Tuning an antibody against a TIGR04076 family protein

How does an antibody grip a surface where large, oily side chains sit beside residues with almost no side chain at all? This site on a TIGR04076 family protein combines a largely nonpolar stretch of helix with loops bearing aromatic rings and glycines. A binder must fit that uneven shape while accommodating the polar backbone running through it.

The target sequence: MKKVKITVMRKACYEDLISKYENPIEHACDVEEGKVYIANGWNRPENFCESAWSTISPFVLALSCGGEDIYDGWMKNKKSAMISCNDGFRPVSFLIEAIDK

The starting antibody variable domains: VH: QVQLQESGPGLVKPSQTLSLTCSFSGFSFTDPAIIIGWIRQPSGKGLEWLAHIWAIGIILYNPSLKSRLTISKDTSKNQVSLKITSVTAADTAVYFCARWNPREPAALSWGQGTLVTVSS VL: DIQMTQSTSSLSASVGDRVTITCRASQSIDGYLNWYQQKPGKAVKLLIYWASTLYSGVPSRFSGSGSGTDYTLTISSLQQEDFATYFCQQSDSFPFTFGQGTKLEIK

All structures and outcomes here were computed with a structural model, so they are plausible predictions that no measurement has confirmed. Numbering runs sequentially along each chain rather than following an antibody scheme. Residues labelled heavy or light belong to the antibody, and all others to the target.

At the start, heavy Trp54, Ile56 and Ile58 in the CDR-H2 loop covered the target helix at Pro58, Phe59 and Ala62, while heavy Leu60 lay against Gly67. Light Phe94 formed a backbone-to-backbone hydrogen bond with Cys65, and light Tyr32 and Asp92 met the target's first residue, Met1.

Mutant 1. Heavy p.Ile56Glu ranked about level with the starting design. Isoleucine had rested on Pro58 and Phe59, with a backbone hydrogen bond to Tyr71. Glutamate lost Pro58 but still touched Phe59 and hydrogen-bonded to Tyr71, suggesting that its methylene groups could do part of the nonpolar work. The mutation was not kept.

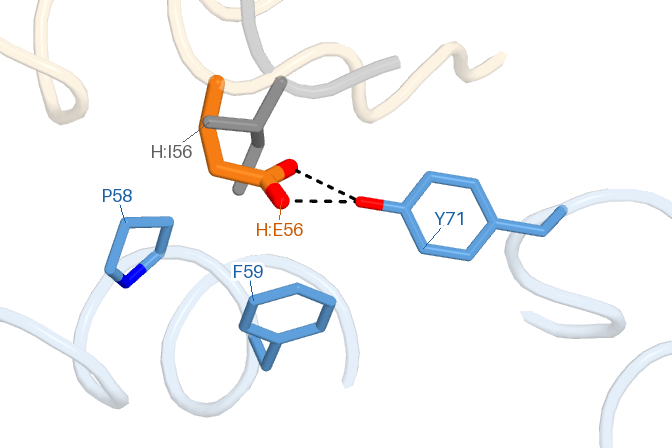
Heavy p.Ile56Glu beside Pro58, Phe59 and Tyr71, with the old side chain in gray, the new one in orange and target residues in blue. Dashes in these pictures mark polar contacts in a single prediction; the description keeps to bonds found in a majority of the models.

Mutant 2. Heavy p.Ala33Trp was predicted to be harmless but brought no advantage. The CDR-H1 alanine had made no consistent contact, whereas tryptophan reached Trp42, Ser57 and Pro58. The antibody also shifted on the target, and light Phe94 picked up Gly66. The added contacts did not explain the flat result, and alanine stayed.

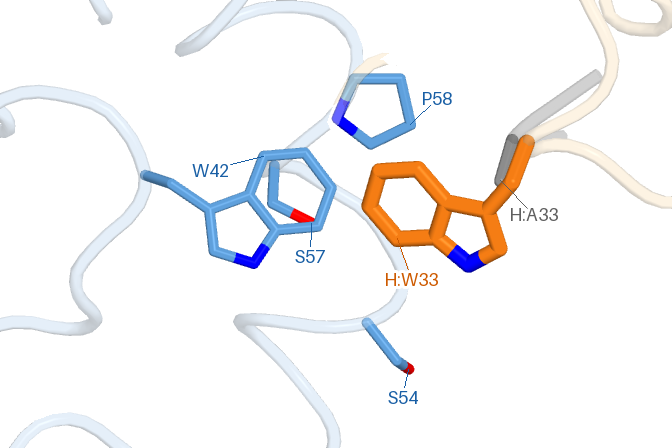
Heavy p.Ala33Trp with target Trp42, Ser54, Ser57 and Pro58.

Mutant 3. Light p.Ser93Tyr left predicted binding essentially unchanged. In CDR-L3, serine had only grazed Cys65, while the tyrosine lay against Lys2, Cys65 and Gly66. There was apparently room for a ring here but little reward for it, so the starting design remained in place.

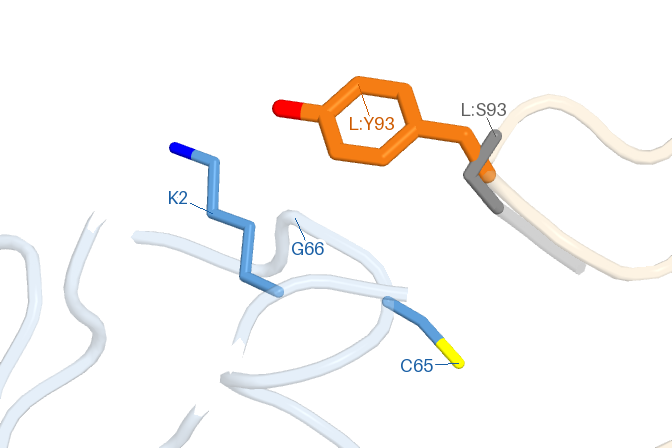
Light p.Ser93Tyr near target Lys2, Cys65 and Gly66.

Mutant 4. Heavy p.Ile58Phe + light p.Ser93Trp was predicted to be tolerated, without a gain. Heavy Ile58 had touched Pro58, Phe59, Ala62 and Ile70; phenylalanine kept only Ala62 of these and added Gly67. Light Trp93 leaned on Lys2 and Cys65. A loss at one position may have offset a gain at the other, or both may have mattered little. Neither was carried forward.

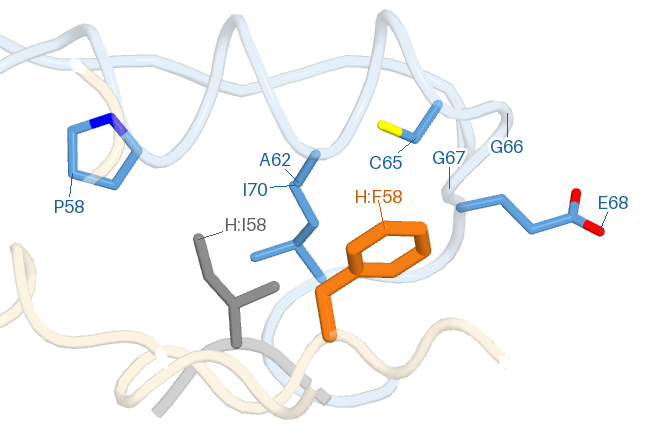
Heavy p.Ile58Phe among target residues including Pro58, Ala62, Gly67 and Ile70.

Mutant 5. Light p.Asp92Pro was predicted to impair binding and was dropped. The CDR-L3 aspartate had hydrogen-bonded to the backbone of Met1. The mutant could not be placed reliably on the target, so its contacts were unknown. Proline's side chain cannot make that bond and its ring restricts the backbone, either of which could have contributed.

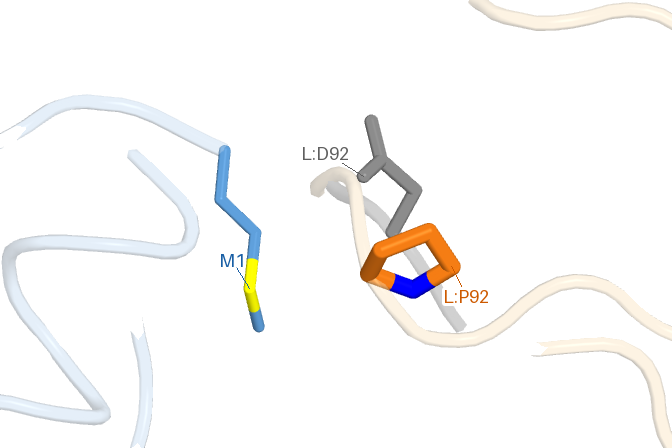
Light p.Asp92Pro with target Met1.

Mutant 6. Heavy p.Leu60Asn ranked better and became the best design so far. Leucine in CDR-H2 had pressed against Gly67, whereas asparagine only brushed it, and light Phe94 now reached that glycine. One possible reading is that leucine's shape fitted poorly here, and replacing it let the light chain settle against the target loop.

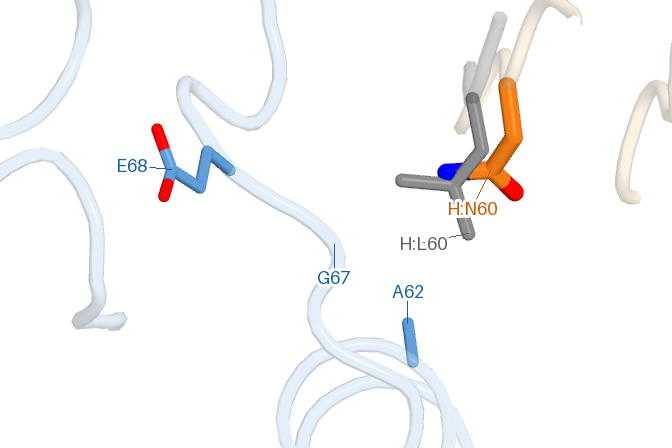
Heavy p.Leu60Asn beside target Ala62, Gly67 and Glu68.

Mutant 7. Heavy p.Ile56Val + heavy p.Pro105Ile was predicted to bind more tightly than the best design so far, and both mutations were kept. Valine preserved isoleucine's contacts with Pro58 and Phe59 and the backbone hydrogen bond to Tyr71. In CDR-H3, heavy Pro105 had touched Met1, while its replacement met Leu61 on the helix. Pairing these aliphatic side chains was a plausible source of the gain, although neither mutation was tested alone.

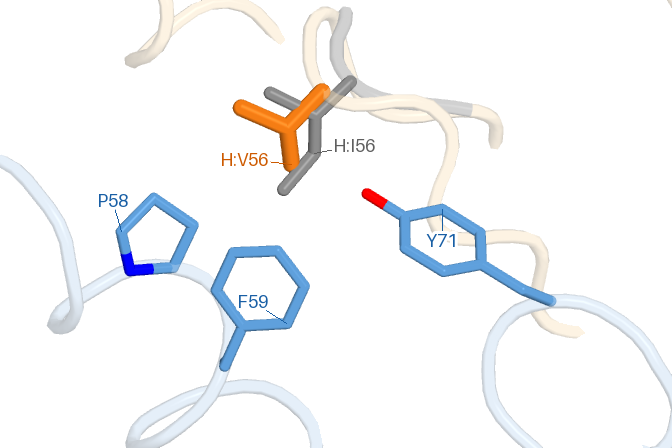
Heavy p.Ile56Val with target Pro58, Phe59 and Tyr71.

Mutant 8. Light p.Ser91His + light p.Phe94Pro was predicted to be severely damaging and was discarded. Light Ser91 had lightly touched Met1 and Cys65, while light Phe94 had covered Cys65 and Gly67 and shared a backbone hydrogen bond with Cys65. No dependable arrangement of the mutant complex emerged. Proline lacks both an aromatic ring and a backbone NH, and histidine may have crowded the space around serine, but their effects could not be separated.

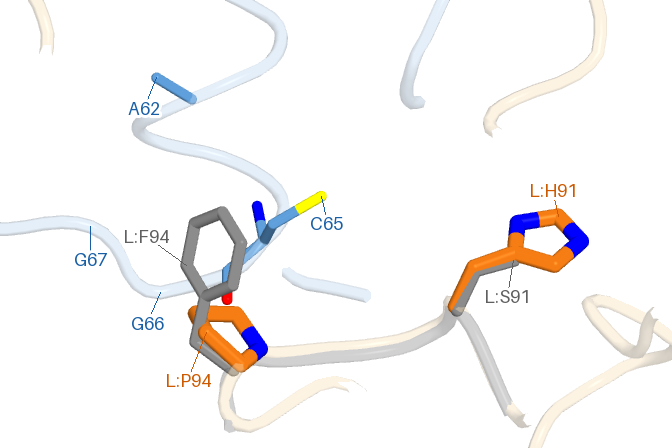
Light p.Ser91His + light p.Phe94Pro laid onto the earlier design's pose, with target Ala62, Cys65, Gly66 and Gly67.

Mutant 9. Heavy p.Asn60Ile was predicted to improve binding, giving a new best design so far. Isoleucine sat against Gly67, which asparagine had scarcely reached. Elsewhere, heavy Ala33 gained contact with Trp42, heavy Ile58 with Ile70, and light Phe94 with Ala62. Glycine leaves its backbone exposed, and isoleucine, which branches close to its own backbone, may have fitted that surface in a way that seated the whole antibody better.

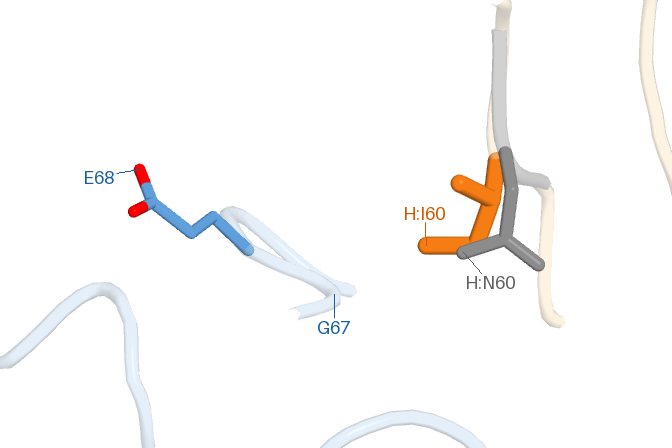
Heavy p.Asn60Ile next to target Gly67 and Glu68.

Mutant 10. Heavy p.Arg103Glu ranked about the same as the best design so far. Both side chains at this CDR-H3 position lay against Trp42. Since reversing the charge made little difference, the contact probably relied on the nonpolar stem that both possess. Arginine was retained.

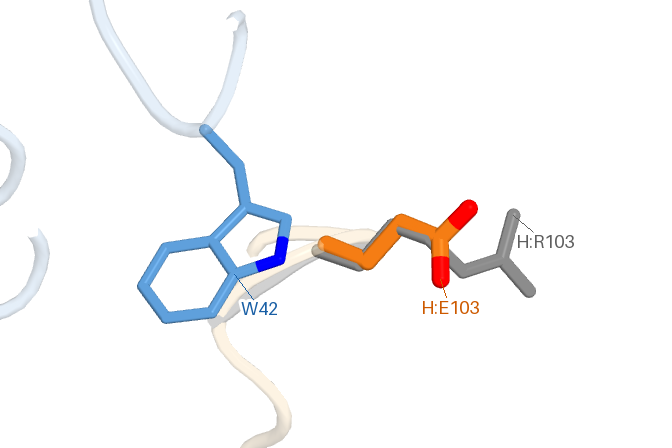
Heavy p.Arg103Glu beside target Trp42.

Mutant 11. Heavy p.Ile58Gln was predicted to bind more weakly. Glutamine still touched Phe59 and Ile70 and formed a hydrogen bond to the backbone of Pro58, but it gave up isoleucine's packing against Pro58 and Ala62. The new bond probably could not repay both the lost packing and the cost of taking an amide out of water. Isoleucine stayed.

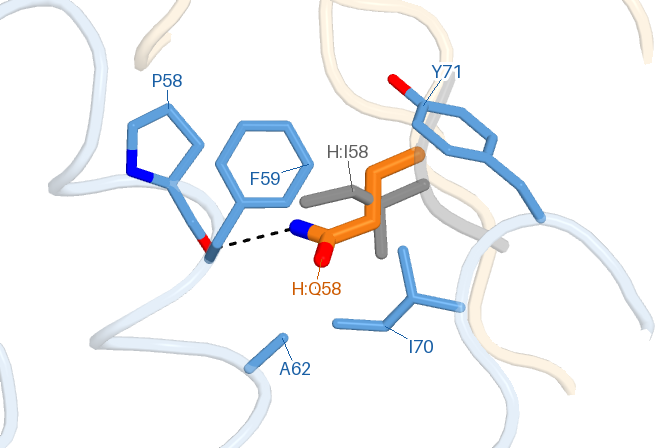
Heavy p.Ile58Gln with target Pro58, Phe59, Ala62, Ile70 and Tyr71.

Mutant 12. Heavy p.Ile60Leu, a return to the starting residue, ranked worse and was not kept. Leucine touched Gly67 as isoleucine had, but light Phe94 lost Ala62. The two residues are isomers, and even polar asparagine had outranked leucine earlier, so shape seemed to matter more here than oiliness alone.

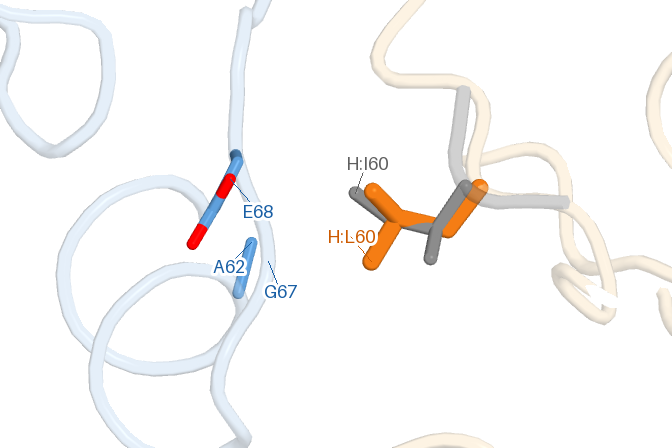
Heavy p.Ile60Leu near target Ala62, Gly67 and Glu68.

Mutant 13. Heavy p.Val56Asp + light p.Asp92Glu ranked far worse and was set aside. Heavy Asp56 kept the backbone hydrogen bond to Tyr71 but lost valine's contact with Phe59, and heavy Ile58 came away from Ala62. Light Glu92 preserved the hydrogen bond and packing with Met1 and added a salt bridge to Lys101. A short, charged side chain beside the nonpolar helix was the likelier culprit, since the longer glutamate tolerated there earlier had still reached Phe59. The paired mutations left that unproven.

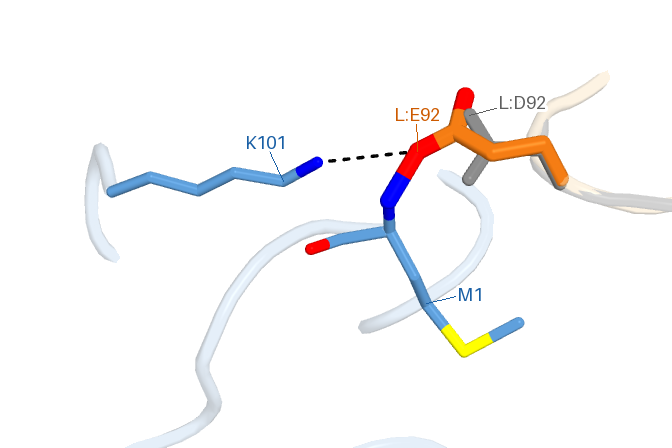
Light p.Asp92Glu with target Met1 and Lys101.

Mutant 14. Heavy p.Pro102Met was predicted to be neutral. The CDR-H3 proline had touched Trp42, and methionine extended that reach to Pro58 and Leu61. Heavy Val56 gained Pro58 too, but heavy Ala33 lost Trp42 and heavy Ile58 lost Ile70. Packing seemed to have been redistributed without net benefit, and proline remained.

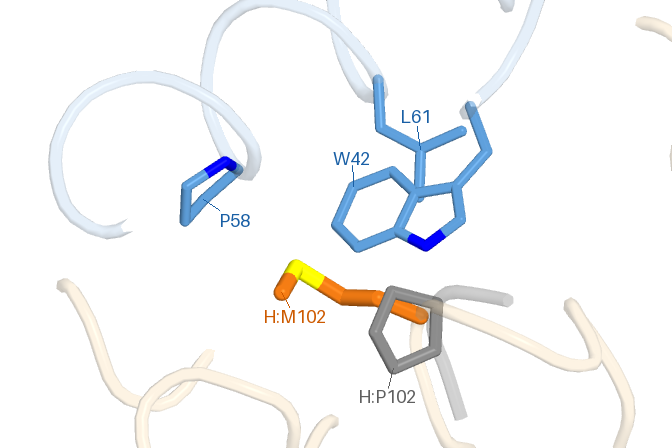
Heavy p.Pro102Met beside target Trp42, Pro58 and Leu61.

Mutant 15. Heavy p.Pro102Met + heavy p.Arg103His ranked roughly level with the best design so far. Methionine again reached Trp42, Pro58 and Leu61, with the same gains and losses elsewhere, while histidine took arginine's place against Trp42. This reinforced the impression that heavy position 103 was permissive. Neither mutation was adopted.

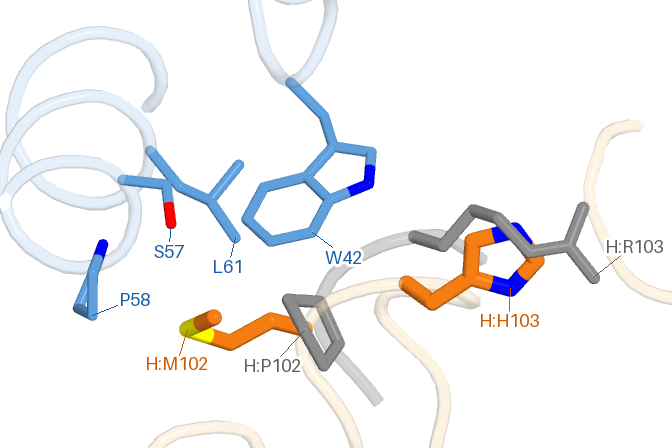
Heavy p.Pro102Met + heavy p.Arg103His with target Trp42, Ser57, Pro58 and Leu61.

The overall best was mutant 9, which differed from the start by heavy p.Ile56Val + heavy p.Leu60Ile + heavy p.Pro105Ile. It ranked far better than the starting design, and its interface was predicted with confidence.

Its sequence: VH: QVQLQESGPGLVKPSQTLSLTCSFSGFSFTDPAIIIGWIRQPSGKGLEWLAHIWAVGIIIYNPSLKSRLTISKDTSKNQVSLKITSVTAADTAVYFCARWNPREIAALSWGQGTLVTVSS VL: DIQMTQSTSSLSASVGDRVTITCRASQSIDGYLNWYQQKPGKAVKLLIYWASTLYSGVPSRFSGSGSGTDYTLTISSLQQEDFATYFCQQSDSFPFTFGQGTKLEIK

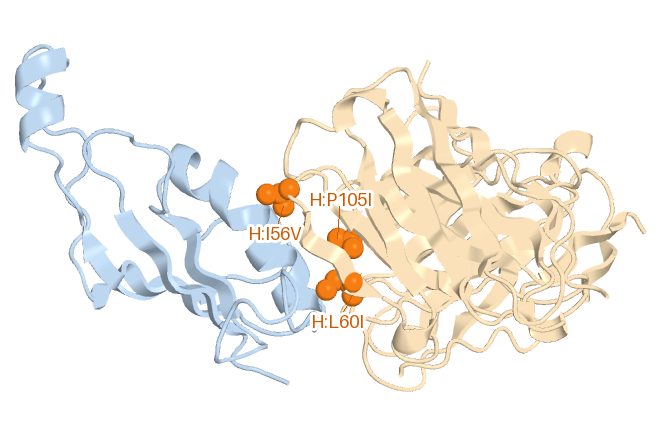
The whole final complex, with the target in pale blue, the antibody in pale orange and side chains that differ from the start as orange spheres.

For this target, the predictions favored well-fitted nonpolar side chains along the helix: heavy Trp54 over Pro58, Leu61 and Ala62, heavy Ile58 spanning the helix and Ile70, and, introduced as a pair, heavy Val56 on Phe59 and heavy Ile105 on Leu61. At heavy position 60, facing Gly67, they preferred isoleucine to asparagine and both to leucine. The best design also kept hydrogen bonds involving backbone atoms, linking heavy Val56 to Tyr71, light Asp92 to Met1 and the aromatic light Phe94 to Cys65.

Extra bulk at heavy positions 33 and 102 or light position 93 earned nothing, nor did changing the charge at heavy position 103. The predictions argued against glutamine at heavy position 58 and proline at light position 92. With less certainty, because each came with a second mutation, they also disfavored aspartate at heavy position 56 and proline at light position 94. Overall, they favored a close fit to the helix and the adjoining glycine loop over simply adding contacts.